# Recognition of a CarD Family Regulator by a Nanobody

The target is a CarD family transcriptional regulator from Arthrobacter, possibly a single domain of it. The site consists mainly of beta strands, bordered by loops and a stretch of helix. Every effect on binding described here rests on a computed assessment of a modelled structure, not on experiment.

Target sequence: MPVLSGAGVPPALKRWLPPASCRAASSVAPGLPPGGSYLPFSEGQVLVHPHHGPAVVMSYQTHPRMQKDCIVLEVQSSRLMVWVPVDQVEHVGLRPVLDGAGLAALFAVLKSPADDEDPQWSRRFKENSEKIATGDPMVIAAVVRNLMLREADRGLSQAEREMLRHARRPLLTEISLALGISEDDAGGRLDAVWSPSDAAA

Starting nanobody: QVQLVESGGGLVQPGGRLRLSCAASGFMYAHTAHQWYRQSPGTERELVAAIFAAVHGNDYGDSVKGRFTISRDNAKTTVYLEMNSLKPEDTATYYCSATDEYSSYWGRGTQVTVSS

This is the structural model for those sequences.
Amino acid sequence: MPVLSGAGVPPALKRWLPPASCRAASSVAPGLPPGGSYLPFSEGQVLVHPHHGPAVVMSYQTHPRMQKDCIVLEVQSSRLMVWVPVDQVEHVGLRPVLDGAGLAALFAVLKSPADDEDPQWSRRFKENSEKIATGDPMVIAAVVRNLMLREADRGLSQAEREMLRHARRPLLTEISLALGISEDDAGGRLDAVWSPSDAAA
Amino acid sequence: QVQLVESGGGLVQPGGRLRLSCAASGFMYAHTAHQWYRQSPGTERELVAAIFAAVHGNDYGDSVKGRFTISRDNAKTTVYLEMNSLKPEDTATYYCSATDEYSSYWGRGTQVTVSS
């Protein structure tokens, strides 16, 4: 499963996008407010980019060459500026940081019993790779749960350990941002889910 | 970490020369288009030059054709803007940009000031 196996797949942010700006579409008359009716996110809001991590909405600007309204993001870790056309939000996989209810739902998934998984290693690995590529934190959490429980029960292949390591990172980022704690402390919170008694599922 | 970092700006007299550099770390450099844009206060960013990953034929803004040259060094993953015959009208913040199918990526900019 070389370098191509998950890196290029566009993320999907289906359940976490704000409702489509259908009202903005209904405002077809000239004189629409500049960007206000079509903006999915507020300036100052922290979003999660599936490849670049946490980013702050800085402004909205029209791209001078594409002539499209873009969300201007500042990636917190690298200070890279990313301009995402508003119509590409879903395809890029941008979403807000989970709120308290979303975080509770995330932990509920992590604590729930493992799903049935395909017994054939190669199909299971492909399915997990596809799920991780969705960018959906609940789907990723379910994969992490299944891998953690499998490791405790029978062990993981080297490729599955690497998959677990990669899938764990976006969850750590999410927990860290949602709770306002370090990624190390978020790791502690995540790992605590699978105490010996919790692993019985 | 993915970064775009501009350098090489500064103060120069009219008729002078500068070379701007844009270091592109952590990118799929060979698969993105790269551009230089500039912006003066109160204006929108405007295209200065574009270089494409897989095709020949660079683009230039009308006001800089024949004076500016965009190039790239793939071994260093660096894009350059050679600026000659600089004019006061070239005074701006110059931004390096990389574009893939879905997004544009930008550096923080480097200031170029052309004054007597």

Numbering is sequential along each chain, not by an antibody scheme. In the starting model, binder S104 and W106 form main-chain hydrogen bonds with target W83 and M81, as paired strands do. Between them, binder Y105 rests against target H52, L80 and V82. Binder Y102 hydrogen-bonds to target H91, and binder D59 forms a salt bridge with target R65. Each mutant is compared with the parent sequence, the best design up to that point.

## 1. T99L

T99L, in CDR3, ranks about level with the parent sequence and is not kept. The threonine has no steady partner, whereas leucine reaches target W16 in a shifted pose, and binder Y37 gains contact with target R65. Added contact need not improve a prediction.

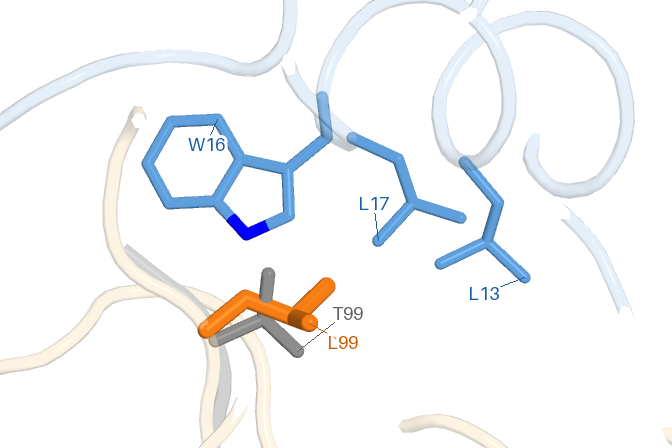
T99L near target L13, W16 and L17, with the old binder overlaid on the new pose, the old side chain gray, the new one orange and target residues blue. In every panel, a dashed line is a polar contact in that particular model; the description keeps to bonds found in a majority of the models.

## 2. D100T

D100T leaves predicted binding essentially unchanged, and the parent sequence stays. The pose moves, but neither residue steadily touches the target from this CDR3 position, which suggests that the charge is dispensable.

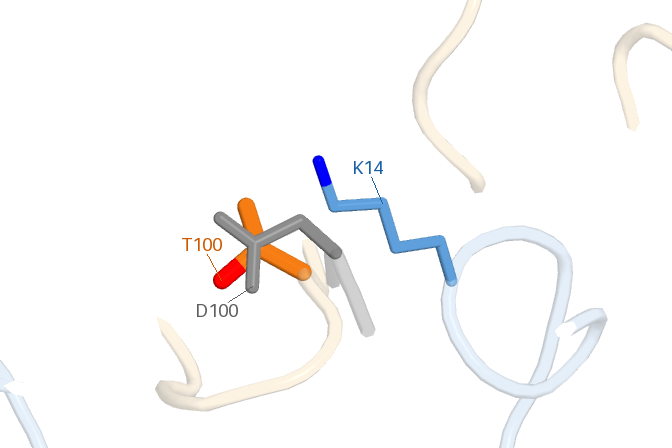
D100T near target K14, with the old binder overlaid on the new pose.

## 3. Y102T+S104I+Y105I

Y102T+S104I+Y105I ranks far worse and is discarded. The mutant cannot be placed reliably, so its contacts are unknown. It lacks the rings that met target H91, H52, L80 and V82, and the serine hydroxyl that bonded to target H63. Any of these losses could matter.

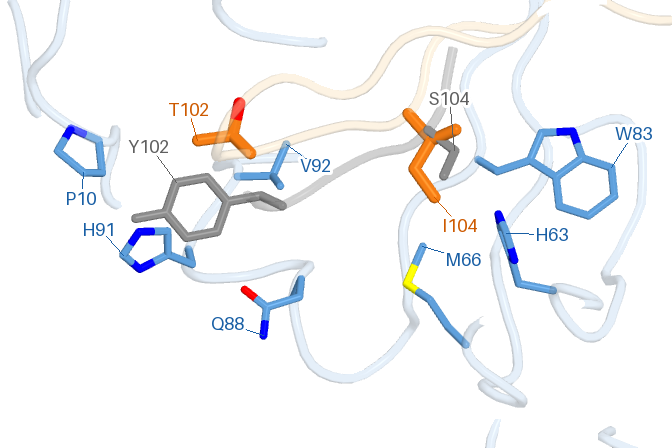
S104I and Y102T overlaid on the parent pose, near target H63, W83 and H91.

## 4. D100T+S103Q

D100T+S103Q comes out ahead in the prediction and becomes the parent sequence. In CDR3, S103 only grazes the target, but the longer glutamine hydrogen-bonds to target H49 and lies against target V82, V84 and V92. The pose shifts, and binder S104 loses its bond to target H63.

Because D100T alone is neutral and T100 still lacks a steady partner, S103Q probably supplies the gain. Glutamine seems to suit this mixed surface, offering methylene groups to the valines and an amide to the histidine.

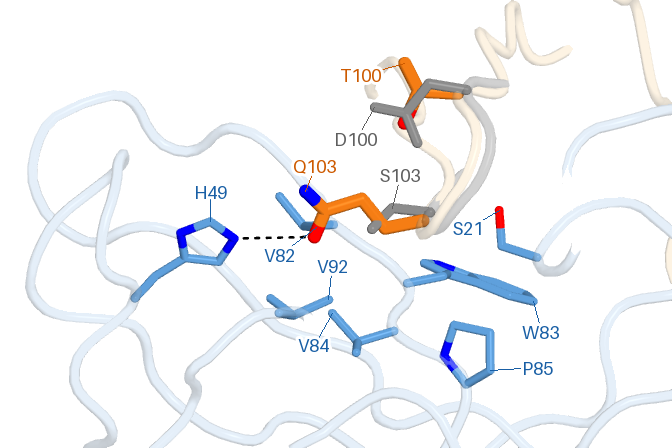
S103Q and D100T near target H49, V82, V84 and V92, with the old binder overlaid on the new pose.

## 5. F52L+E101R+Y105Q

F52L+E101R+Y105Q is predicted to weaken binding greatly and is dropped. In the parent sequence, F52 of CDR2 touches target W16, E101 has a backbone hydrogen bond with target S21, and Y105 now hydrogen-bonds to target H52. Removing both rings and reversing a charge leaves no dependable model, and the causes cannot be separated.

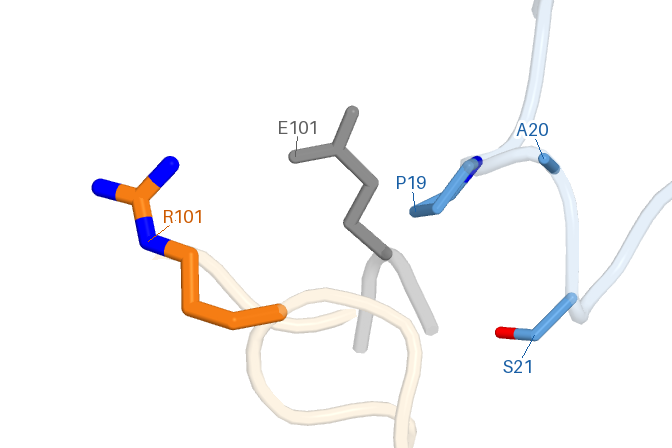
E101R overlaid on the parent pose, near target P19, A20 and S21.

## 6. D59N+Y102D

D59N+Y102D falls far behind in the prediction and is not kept. Neutral asparagine cannot reproduce the salt bridges from D59, in CDR2, to target R15 and R65, while aspartate lacks the ring that Y102 lays against target H91. Either could contribute, but the mutant's placement is uncertain.

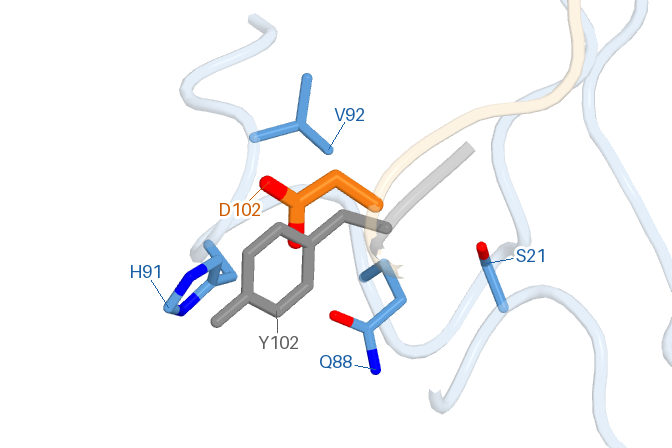
Y102D overlaid on the parent pose, near target Q88, H91 and V92.

## 7. S104N+Y105H

S104N+Y105H is expected to hurt binding severely, so the parent sequence stands. No trustworthy pose emerges. Asparagine could in principle retain the main-chain bond to target W83, while the smaller, more polar histidine may cover target L80 and V82 less well than tyrosine. Neither replacement is tested alone.

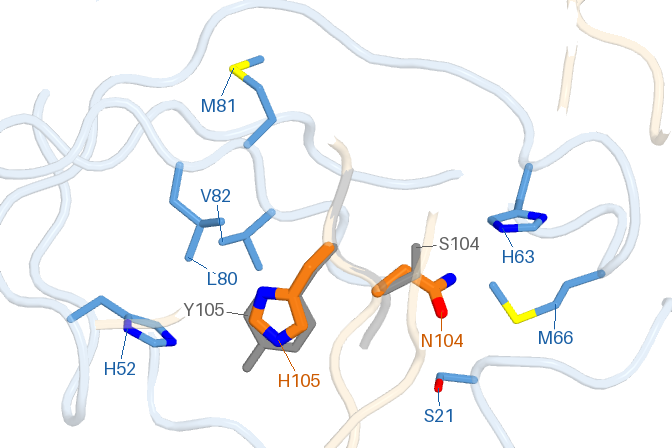
S104N and Y105H overlaid on the parent pose, near target H52, H63, L80 and V82.

## 8. T100G+E101P+Y102R

T100G+E101P+Y102R ranks much worse and is set aside, with no reliable structure. Glycine loosens a backbone and proline restricts it, so together they may reshape CDR3 where E101 bonds to target S21. Arginine also replaces the ring beside target H91 with a flexible, charged chain.

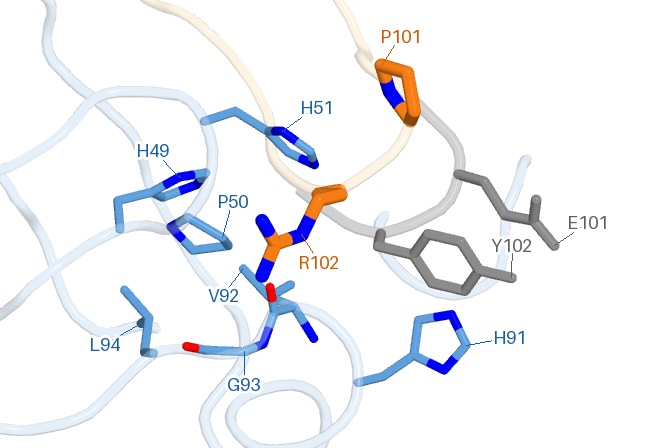
Y102R and E101P overlaid on the parent pose, near target H49, H91 and V92.

## 9. Y105W

Y105W comes out far behind in the prediction and is rejected. Tyrosine here both hydrogen-bonds to target H52 and covers target L80 and V82. The bulkier indole may not fit this parent's arrangement, although the complex is too uncertain to show a clash.

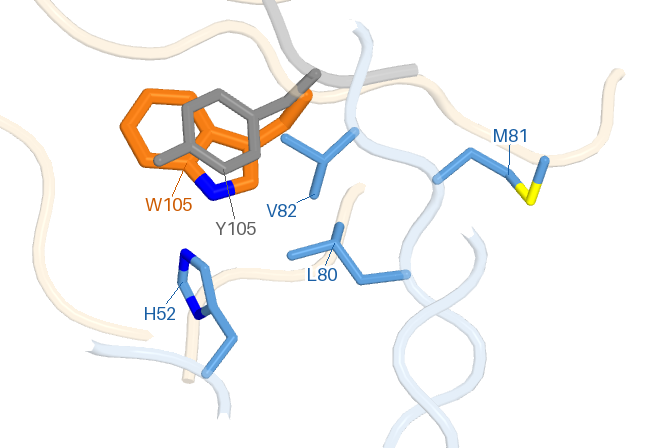
Y105W overlaid on the parent pose, near target H52, L80 and V82.

## 10. A33E

A33E, in CDR1, is predicted to strengthen binding and joins the parent sequence. Alanine and glutamate both touch target W16, so the contacts do not explain the gain.

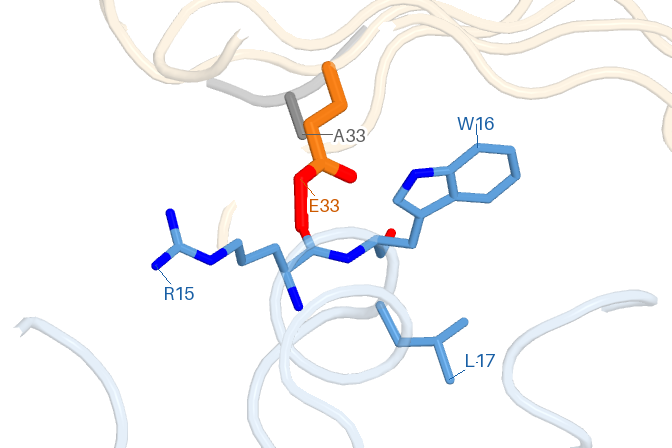
A33E beside target R15, W16 and L17.

## 11. S104A+Y105W

S104A+Y105W makes no appreciable difference to the ranking and is not adopted. Alanine keeps the main-chain bond to target W83 but loses the bond to target H63, which serine has regained in this parent. Tryptophan hydrogen-bonds to target H52 and covers target L80 and V82. As the pose shifts, binder E33, T99 and Y102 reach target R65, M66 and Q88, respectively, while binder Q103 leaves target V82. The contrast with mutant 9 suggests that tolerance of tryptophan depends on the surrounding sequence.

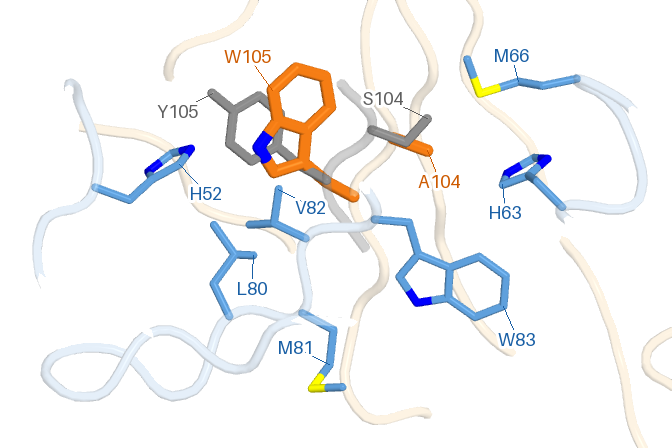
Y105W and S104A beside target H52, H63, L80, V82 and W83.

## 12. E33Y+Y102N

E33Y+Y102N ranks worse and is dropped. In a shifted pose, Y33 touches target L13 instead of W16. Binder N102 preserves the hydrogen bond to target H91 and also meets target Q88 and V92. The contacts offer no clear cause, though losing the charge at 33 or the ring at 102 may be costly.

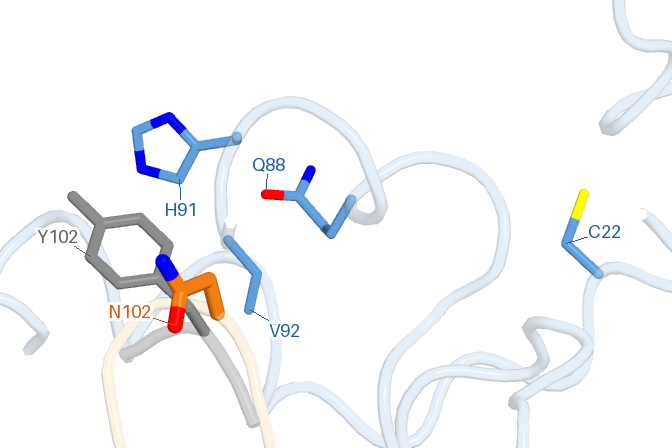
Y102N beside target Q88, H91 and V92.

## 13. T99L+E101D+Y105W

T99L+E101D+Y105W is expected to help binding, and all three replacements pass into the parent sequence. With a shift in pose, L99 meets target M66, where threonine had no steady partner. D101 hydrogen-bonds to target H91, whereas glutamate lay against target P19. W105 gives up tyrosine's hydrogen bond but still touches target H52, L80 and V82 and extends to target V75.

Elsewhere, binder Y102 gains target Q88, while binder V2 and Q103 part from target H52 and V84, and binder R108 loses its salt bridge to target E74. Broader nonpolar contact may outweigh these losses. Neither T99L nor Y105W ranks better alone in earlier parents, and E101D is never isolated, so the credit belongs to the combination.

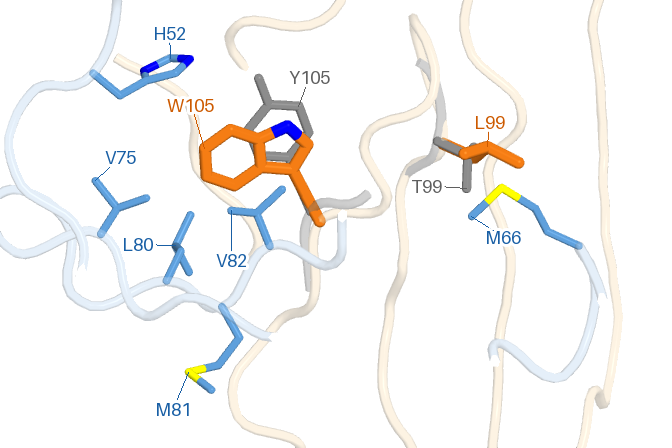
Y105W and T99L near target H52, M66, V75, L80 and V82, with the old binder overlaid on the new pose.

## 14. E33D+Y102R+W105Y

E33D+Y102R+W105Y comes out behind in the prediction and is not kept. In the parent sequence, E33 now forms a salt bridge with target R65, but aspartate, perhaps too short, finds no steady partner. R102 retains target Q88 but not H91, and Y105 regains the bond to target H52 while losing target V75. The shifted pose also separates binder L47 from target R65 and breaks the bond between binder D101 and target H91.

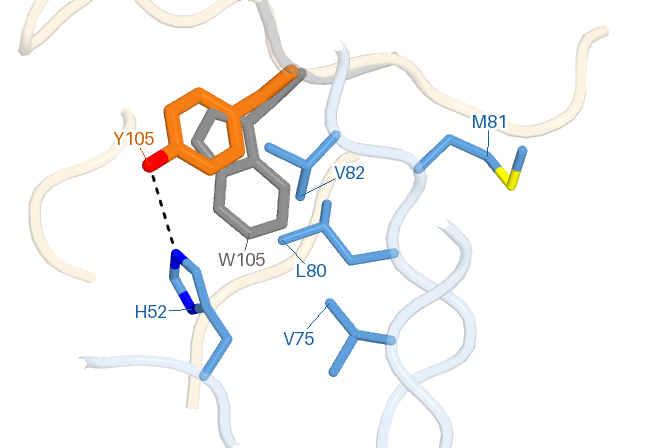
W105Y beside target H52, V75, L80 and V82.

## 15. D59S+Y102V

D59S+Y102V is predicted to weaken binding sharply and is discarded. Serine forfeits the salt bridge to target R65, and valine only brushes target Q88 and H91, where tyrosine rested. As the pose moves, binder L47 and W105 lose target R65 and V75, and binder D101 no longer bonds to target H91. New contacts, including a bond from binder W105 to target H52, apparently do not compensate, and binder R108 approaches the like-charged target R79.

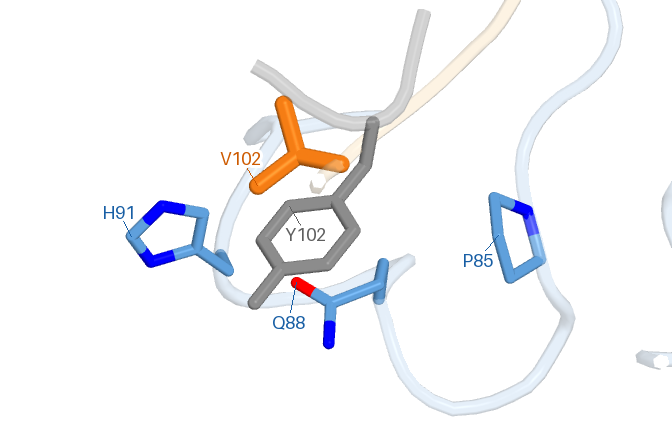
Y102V beside target P85, Q88 and H91.

## 16. Q35W+S104V

Q35W+S104V ranks far worse, leaving the parent sequence in place. Tryptophan in CDR1 presses against target H63 and R65, which glutamine scarcely reaches. Valine keeps the main-chain bond to target W83 and touches target H63 without bonding to it. Framework residues Y37 and W106 lose contact with target P64 and H63, suggesting that the added bulk displaces existing interactions.

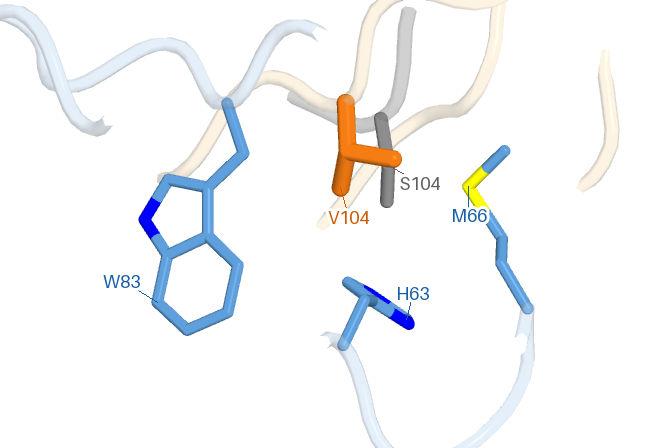
S104V beside target H63, M66 and W83.

## 17. Q103F

Q103F is expected to hurt binding greatly and is rejected. Phenylalanine touches more of the target, spanning H49, H52, V82, V84 and V92, but cannot make glutamine's hydrogen bond to target H49. The pose shifts, and binder D101 loses its bond to target H91. Together with mutant 4, this suggests that position 103 needs reach and a polar tip more than nonpolar bulk.

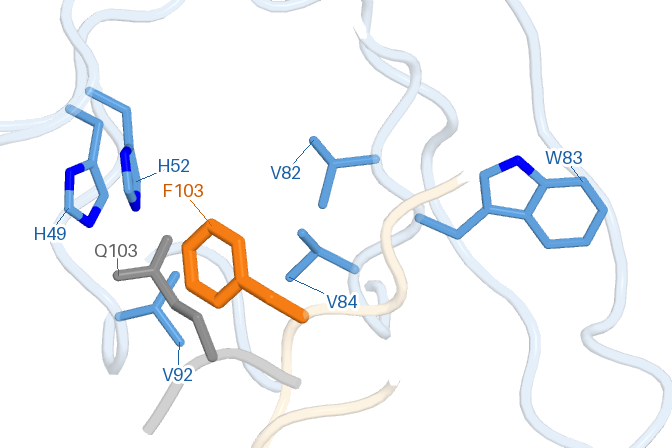
Q103F among target H49, H52, V82, V84 and V92.

## 18. S104A

With S104A the ranking is about the same, and serine is retained. The main-chain bond to target W83 persists, while the side-chain bond to target H63 disappears, as does binder W106's contact with that histidine. The hydroxyl therefore appears to contribute little.

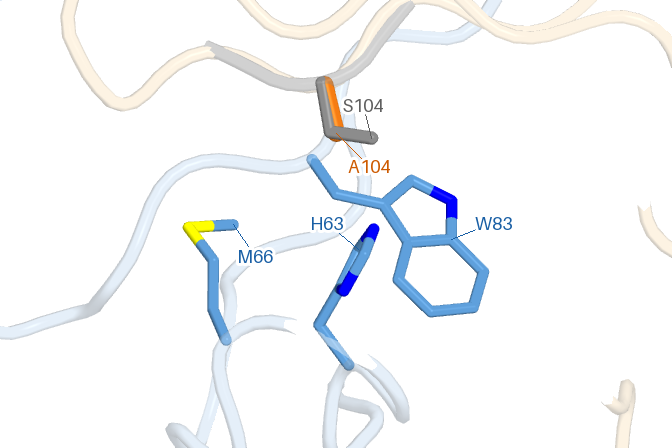
S104A near target H63, M66 and W83, with the old binder overlaid on the new pose.

## The resulting design and what the target favors

Mutant 13 is the best design overall. It carries A33E+T99L+D100T+E101D+S103Q+Y105W, ranks far better than the starting nanobody, and has a confidently modelled interface.

Final nanobody: QVQLVESGGGLVQPGGRLRLSCAASGFMYAHTEHQWYRQSPGTERELVAAIFAAVHGNDYGDSVKGRFTISRDNAKTTVYLEMNSLKPEDTATYYCSALTDYQSWWGRGTQVTVSS

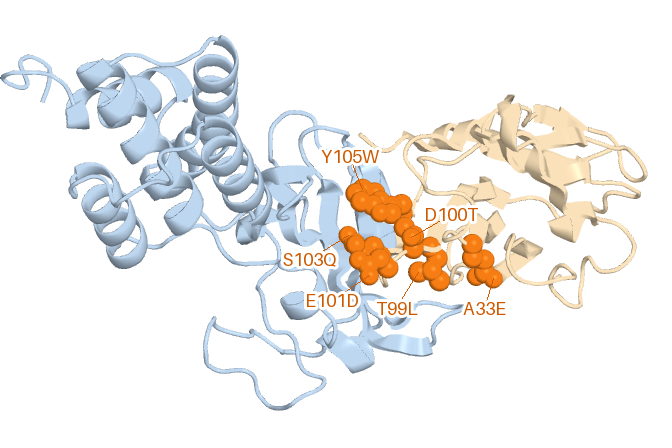
The final complex, with the target pale blue, the binder pale orange and side chains that differ from the start shown as orange spheres.

The predictions favor a binder whose main chain at positions 104 and 106 pairs with target W83 and M81. Position 104 can be small, either serine or alanine, and framework W106 lies against target H63 and W83. Position 105 calls for a large aromatic over target H52, L80 and V82. Tryptophan there can also reach target V75, but suits only some sequence backgrounds.

Further along CDR3, the models favor glutamine at 103 to bond with target H49, and tyrosine at 102 against target Q88 and H91. Leucine at 99, against target M66, and aspartate at 101, bonded to target H91, are favored in combination with W105. Around target R65, the preferred arrangement is acidic E33 and D59, with nonpolar support from framework L47 and with framework Y37 against target P64.

The predictions argue against phenylalanine at 103 and added bulk at 35 and 104 together. Every mutant that replaces Y102, neutralizes D59 or puts something smaller than tyrosine at 105 also ranks worse, although each carries other replacements. At this site, the models reward well-matched polar groups and fitted rings more consistently than extra contact alone.